The binder covers a patch of the target, a DUF4174 domain-containing protein from Rhodobacterales, where one loop offers valine and tyrosine side chains, another carries arginines and an aspartate, and a neighboring helix adds acidic groups. Every structure here, and every gain, loss or tie, is a computational estimate rather than a measurement.

Target sequence: MTLATLAVLVLTGFSPASLAAQDLVEVVSEPTGTELSTLTVLERWRSDPGTIFDASEINMTDLVYVARPVIVFADSPADPLFDRQIALLNADLSGLALRDVIIIADTDPAARSVVRQEYRPRGFTLLLIDRDGRITQRKPAPWDVRELTRAIDKTPSRLQDIRETGALPR

Starting binder, a 75-residue minibinder: GAEELIRIVEALLADENIPEDARITLKYMLRDLRRMRAREDEMDEEDLEEGLEIAGRALIVARQKIAQYKREQAQ

Here is the predicted structure of the unmutated complex.
Amino acid sequence: MTLATLAVLVLTGFSPASLAAQDLVEVVSEPTGTELSTLTVLERWRSDPGTIFDASEINMTDLVYVARPVIVFADSPADPLFDRQIALLNADLSGLALRDVIIIADTDPAARSVVRQEYRPRGFTLLLIDRDGRITQRKPAPWDVRELTRAIDKTPSRLQDIRETGALPR
Amino acid sequence: GAEELIRIVEALLADENIPEDARITLKYMLRDLRRMRAREDEMDEEDLEEGLEIAGRALIVARQKIAQYKREQAQ
Repeated sequence: MTLATLAVLVLTGFSPASLAAQDLVEVVSEPTGTELSTLTVLERWRSDPGTIFDASEINMTDLVYVARPVIVFADSPADPLFDRQIALLNADLSGLALRDVIIIADTDPAARSVVRQEYRPRGFTLLLIDRDGRITQRKPAPWDVRELTRAIDKTPSRLQDIRETGALPR
Repeated sequence: GAEELIRIVEALLADENIPEDARITLKYMLRDLRRMRAREDEMDEEDLEEGLEIAGRALIVARQKIAQYKREQAQ
């Protein structure tokens, strides 16, 4: 099996007796599947910046000074505006990734996610939040990536990013 | 205020042995804190207080990441 990865496994349970009692398979044996299920939101985002995260898995404080959240709220996953917004975001994921955008969706008001309670959307709502945690855009209709990147590129945080990295964002 | 948070963040960044994601967070936090300090006369008092509170909460998260990283290295 994937032997090289086993040395890292069980934090407090790595004693020789614990290893003898443990099945290596259930802790680390499913490298891709198990690794994905134990990865943090940020690890998953850095691995695939185009991932759309459910609001229930997000702690907004973890994103401050890390990412620029784009949050898409709808009252139902069947909302045509939600489908439209997702399609628009998928049209240029690299433009969003270059600006450290993390995409978050909430289509279930009944779940009362902490994110939904924080921003209290009505119907379809698009939020753009800057790296410092402040809302820069709140829109009742879908925006394309060009509109989003133009709004981001006007912010002081983005202008500073550009100054520090030269002509292009990292 | 901003000055106290800046000193704390600068001290944390001086430690070469911190996880990369915490270093990145602290770097952007320091940028924002310096901007707030430089612009405090221009900012509404409530906006400044909100910005400092957000930075303070993010600092707690970064310090937790550093503490966990240090614990894992000691094992």

The binder meets this surface with its second and third helices. Each trial makes one or more replacements in the incumbent, the best binder so far.

The binder's Tyr28 rests against target Tyr65 and Arg131, Met29 against Tyr65, and Ala58 against Val64 and Tyr65, while Glu50 grazes Arg134. With Tyr28Met, Met29Gln, Glu50Gln and Ala58Ser, is the binder predicted to hold the target more tightly?

No; predicted binding is far weaker, and no reliable pose emerges. Disturbing so much of the packing around target Tyr65 may be responsible, but no single replacement can be blamed.

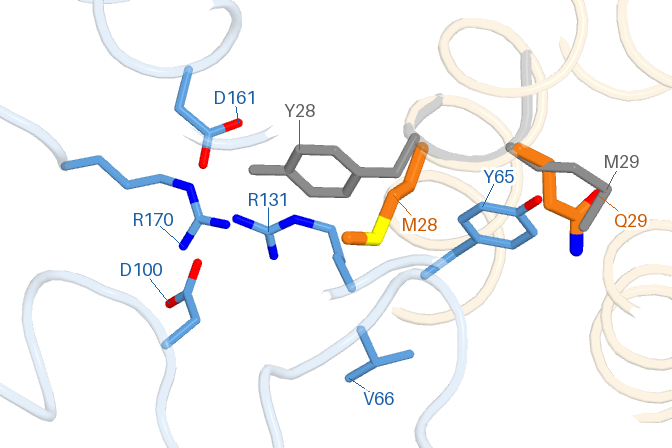
Tyr28Met and Met29Gln laid onto the earlier pose near target Tyr65 and Arg131, with old side chains gray, new ones orange and target residues blue. Throughout, dashed lines are the polar contacts of just the one model drawn; a bond that most other predictions lack is treated as absent in the text.

Would Tyr28Asp alone, changing the ring that lies against target Tyr65 and Arg131, hurt how the binder is modelled to stick?

Yes, it is predicted to hurt badly, leaving the binder's placement uncertain. Aspartate could in principle pair with arginine, but it is probably too short to fill the tyrosine's place.

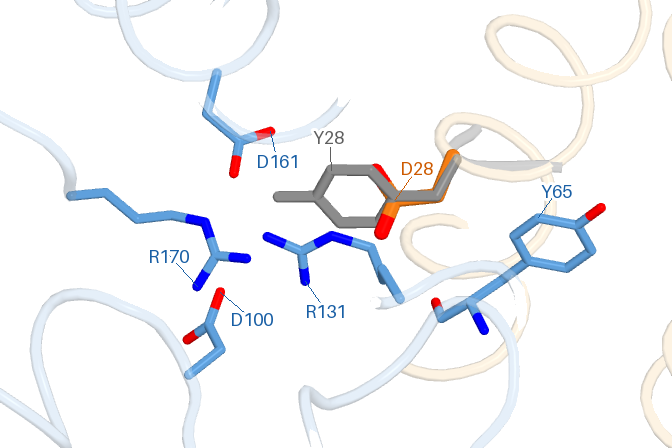
Tyr28Asp laid onto the earlier pose near target Tyr65, Asp100 and Arg131.

Besides Tyr28's contacts, binder Thr25 brushes target Val64, Tyr65 and Val66, Met36 skims Tyr65, and Ile54 leans on Val64. Do Thr25Glu, Tyr28Leu, Met36Thr and Ile54Met give better predicted affinity than the incumbent has?

No, much poorer predicted affinity, with no dependable pose. Losing Tyr28 is a plausible cause, though the other replacements may contribute.

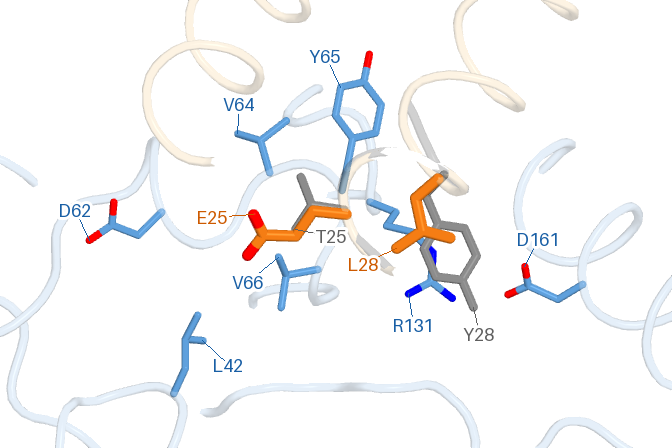
Tyr28Leu and Thr25Glu laid onto the earlier pose near target Val64, Tyr65, Val66 and Arg131.

Binder Tyr28 and Ala58 both meet target Tyr65, while Asp47 lightly touches Arg134 and Val61 grazes target Thr61 and Asp62. Is a variant with Tyr28Phe, Asp47Glu, Ala58Glu and Val61Met expected to bind more tightly?

No; modelled binding is far weaker, and the pose is unresolved. Phenylalanine lacks the tyrosine's hydroxyl, and glutamate brings bulk and charge where alanine fitted against target Val64 and Tyr65. Either could matter.

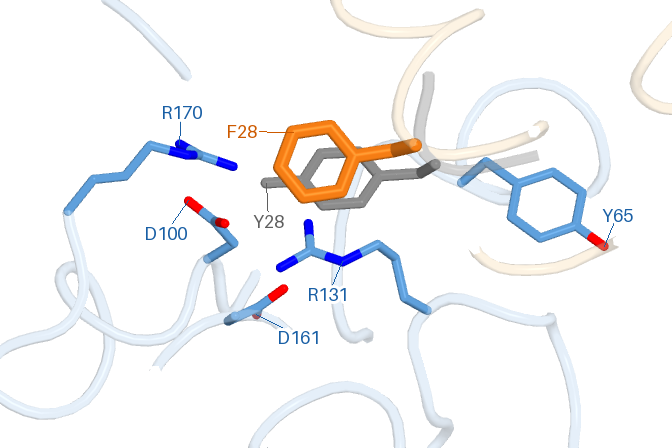
Tyr28Phe laid onto the earlier pose near target Tyr65, Asp100 and Arg131.

Binder Asp21 only just reaches target Arg46. Would Asp21Glu hurt predicted binding?

No, it should help, according to the prediction, and this variant becomes the incumbent. Glu21, longer by a carbon, forms a salt bridge with Arg46. The pose also shifts, bringing binder Ile24 against target Pro169, Tyr28 against Leu168 and Ile54 against Gly133, so the gain may owe something to both changes.

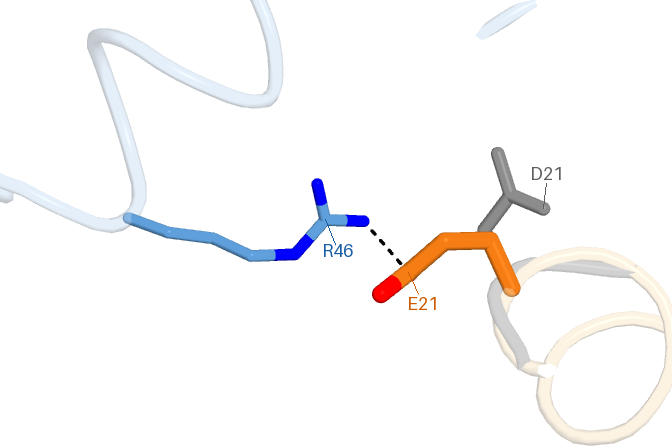
Asp21Glu beside target Arg46.

Binder Tyr28 now contacts target Tyr65, Arg131 and Leu168 and hydrogen-bonds to the backbone of Pro169. Does Tyr28Leu by itself improve the computed affinity?

No, computed affinity is much poorer, and no trustworthy pose remains. Leucine is hydrophobic, but it is shorter and its side chain cannot hydrogen-bond, which suggests that this site wants reach and a polar tip.

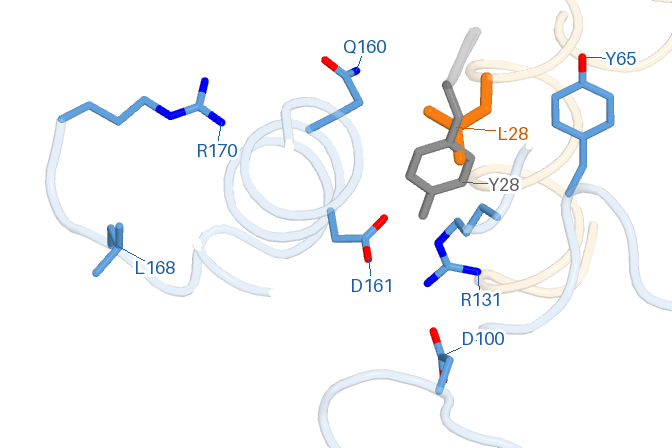
Tyr28Leu near target Tyr65, Arg131 and Leu168.

Binder Arg31 forms salt bridges with target Asp161 and Glu164, hydrogen-bonds to the Ser157 backbone and lies against Gln160, close to the like-charged Arg131. Tyr28 sits as before, Glu50 grazes Arg134, and binder Lys65 brushes Leu42 and Asp62. Are Tyr28Asn, Arg31Tyr, Glu50Tyr and Lys65Tyr predicted to tighten binding?

No; predicted binding is far weaker, without a convincing pose. Another short residue at position 28 might be enough to explain it, but the new tyrosines are not tested separately.

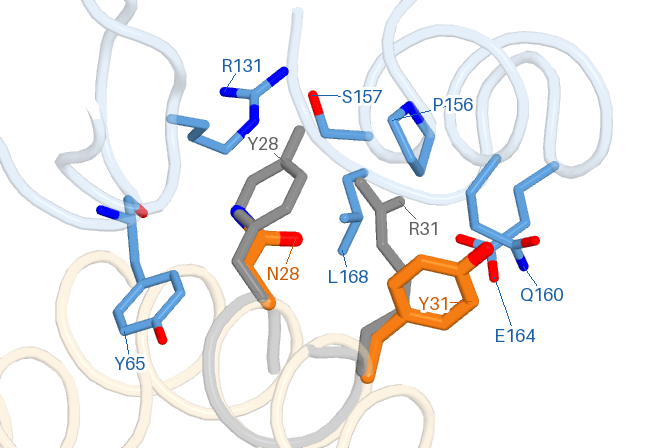
Arg31Tyr and Tyr28Asn laid onto the earlier pose near target Tyr65, Arg131, Gln160 and Glu164.

Binder Arg31 pairs with the target's acidic helix, Gly51 skims Arg134, Lys65 skims Leu42 and Asp62, and Glu72 has no lasting contact. Would Arg31Leu, Gly51Tyr, Lys65Val and Glu72Leu hurt modelled binding?

Yes, they are predicted to hurt greatly, and the binder finds no settled position even with Tyr28 intact. Leucine may suit the polar surroundings of position 31 poorly, or tyrosine may crowd position 51; the trial cannot say which, if either.

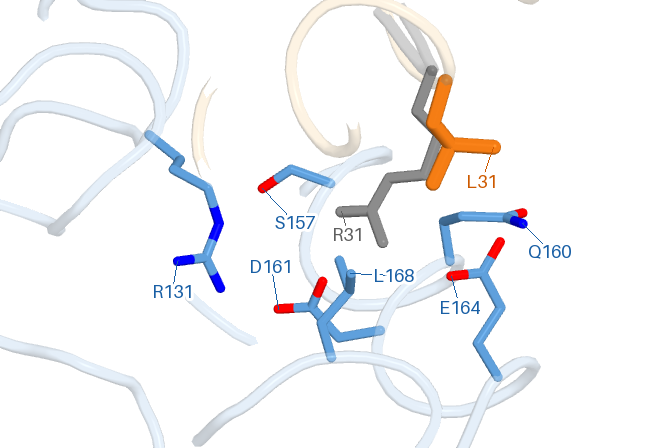
Arg31Leu laid onto the earlier pose near target Gln160, Asp161 and Glu164.

Binder Thr25 makes only glancing contact with target Val64, Tyr65 and Val66. Does Thr25Gln give better predicted affinity than the incumbent has?

Yes, better predicted affinity, and the replacement is carried forward. Gln25 hydrogen-bonds to the Val64 backbone and settles against Tyr65 and Val66. Its extra length probably lets the amide reach a backbone group that threonine could not.

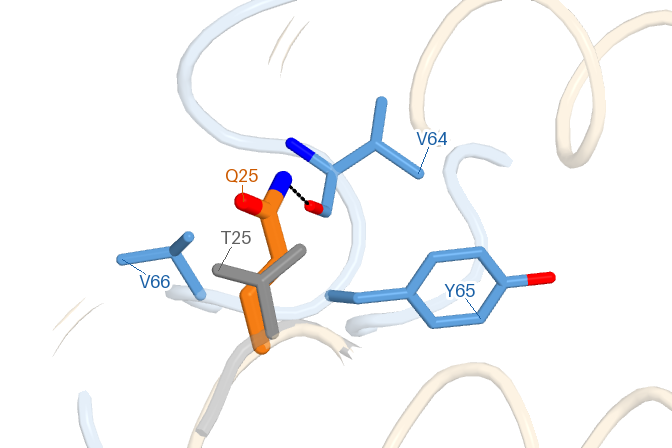
Thr25Gln beside target Val64, Tyr65 and Val66.

Binder Ala2, in the first helix, has no steady partner, Arg31 bridges to target Asp161 and Glu164, Gly51 grazes Arg134, and Ile54 rests on Val64. With Ala2Leu, Arg31Asp, Gly51Arg and Ile54Thr, is binding expected to be tighter?

Yes, it is modelled as tighter, and all four enter the incumbent. Arg51 forms a salt bridge with target Asp132 and lies along Arg134 despite their shared charge. Asp31 keeps contact with Gln160 but gives up the salt bridges and sits near the like-charged Glu164. Thr54 still meets Val64, and Leu2 has no steady contact.

As the pose shifts, binder Arg35 gains contact with target Pro156, Asp47 loses a backbone hydrogen bond with Arg134, and Val61 leaves Thr61. These mixed changes do not clearly explain the gain, and no replacement earns the credit alone.

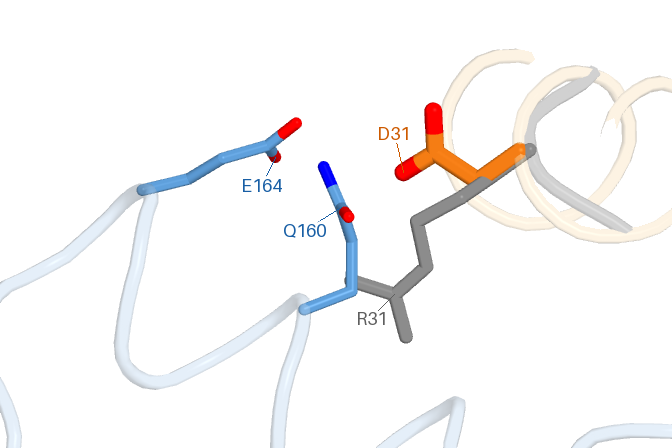
Arg31Asp near target Gln160 and Glu164, with the old binder laid onto the new pose.

Binder Glu21 pairs with target Arg46, Tyr28 lies against Tyr65 and Arg131, Asp31 touches Gln160, and binder Gln64 has no regular partner. Would Glu21Asp, Tyr28Arg, Asp31Arg and Gln64Glu hurt predicted binding?

No, likely no real effect in the model, so the incumbent stays. Arg28 keeps the contacts with Tyr65 and the like-charged Arg131, hydrogen-bonds to the Tyr65 and Val66 backbone, and forms a salt bridge with Asp100. Asp21 pairs with Arg46, Arg31 pairs with Glu164, and Glu64 stays free. In the shifted pose, binder Val61 regains target Thr61 and Ala55 loses Tyr65. Arginine may be tolerated at position 28 because it too is long, with a flat, polar end, though its companions could mask a cost.

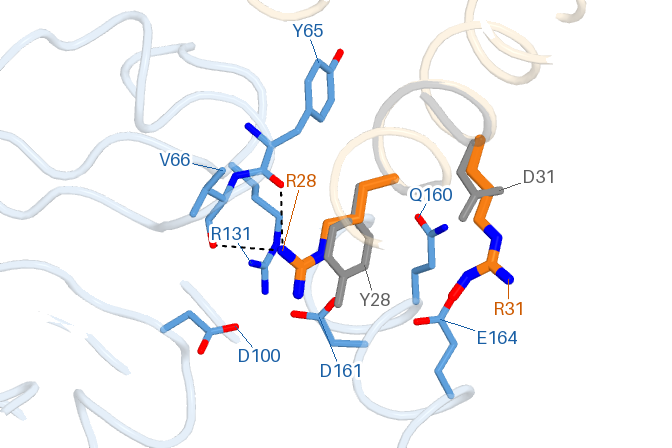
Tyr28Arg and Asp31Arg near target Tyr65, Asp100, Arg131 and Glu164, with the old binder laid onto the new pose.

Binder Gln64 makes no consistent contact with the target. Does Gln64His improve the computed affinity?

No, computed affinity is about equal, and the replacement is not kept. His64 meets target Phe14 as the pose shifts, but this contact apparently adds little.

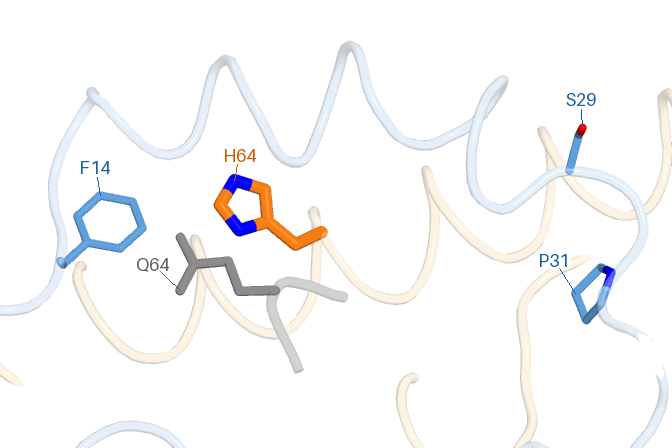
Gln64His near target Phe14, Ser29 and Pro31.

Binder Arg51 pairs with target Asp132 and lies along Arg134. Is the Arg51Ala variant predicted to bind more tightly than the incumbent?

No, predicted binding is essentially unchanged, and Arg51 stays. Ala51 merely brushes Arg134, and the pose moves so that binder Asp31 leaves Gln160. The salt bridge seems dispensable, perhaps because repulsion from Arg134 offsets it.

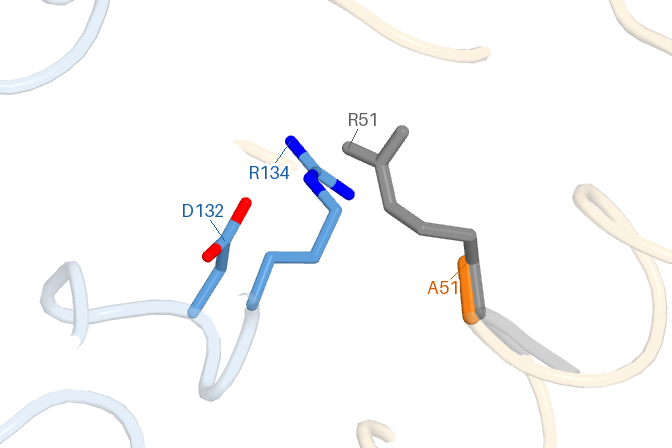
Arg51Ala near target Asp132 and Arg134.

Would Arg51Glu, reversing the binder's charge beside target Asp132 and Arg134, hurt modelled binding?

Yes, it is predicted to hurt, and the incumbent stands. Glu51 forms a salt bridge with Arg134, and the pose shifts: binder Lys27 gains a backbone hydrogen bond with Gln160, Tyr28 touches Gln160 and hydrogen-bonds to Asp161, and Asp31 moves away from Glu164. These favorable-looking contacts do not explain the loss. Since alanine is tolerated, an acid near target Asp132 may be the problem.

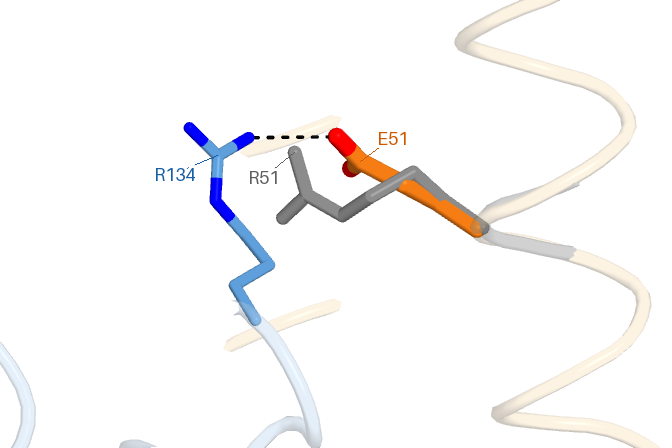
Arg51Glu beside target Arg134, with the old binder laid onto the new pose.

Binder Glu21 rests against target Arg46 and forms a salt bridge with it. Does Glu21Asp alone give better predicted affinity?

No, about equal predicted affinity, so Glu21 remains. Asp21 loses the packing but keeps the salt bridge. In this pose the shorter acid apparently reaches well enough, so glutamate's earlier advantage seems to depend on how the binder sits.

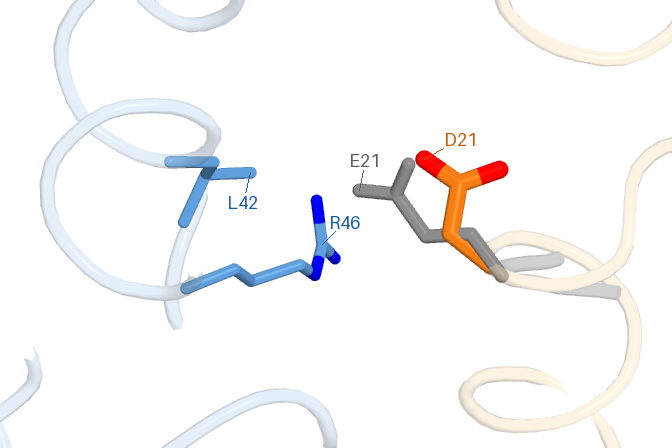
Glu21Asp near target Leu42 and Arg46.

The best design overall carries Ala2Leu, Asp21Glu, Thr25Gln, Arg31Asp, Gly51Arg and Ile54Thr. It is predicted to bind far better than the starting binder, with a confidently modelled interface.

Final binder: GLEELIRIVEALLADENIPEEARIQLKYMLDDLRRMRAREDEMDEEDLEERLETAGRALIVARQKIAQYKREQAQ

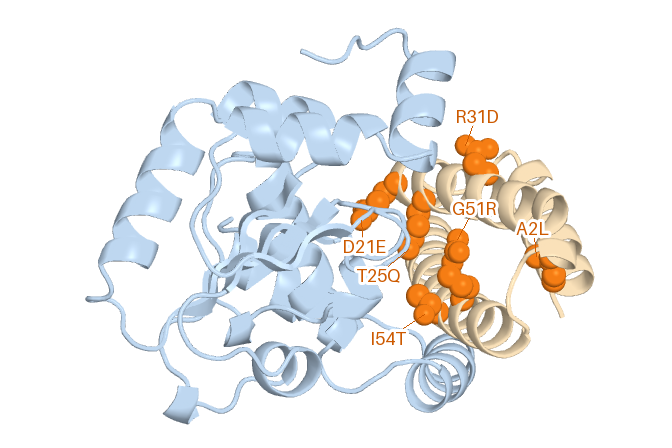
The whole final complex, with the target pale blue, the binder pale orange and side chains that differ from the start as orange spheres.

What does this target want from a binder? The predictions favor close cover of its Val64 and Tyr65 loop, supplied by binder Gln25, Tyr28, Met29, Asp32, Thr54, Ala55 and Ala58, with Asp32 hydrogen-bonding to Tyr65. Position 28 appears to need a long side chain with a polar end: tyrosine, or possibly arginine. Glutamine at 25 is favored for reaching the loop's backbone, as is an acid at 21 that can pair with target Arg46.

The models are more lenient at binder position 31, where either aspartate or arginine can lie against target Gln160, and at 51, where arginine and alanine fare alike. They argue against aspartate or leucine at 28 and glutamate at 51, and against assuming that a new contact, even a salt bridge, means tighter predicted binding.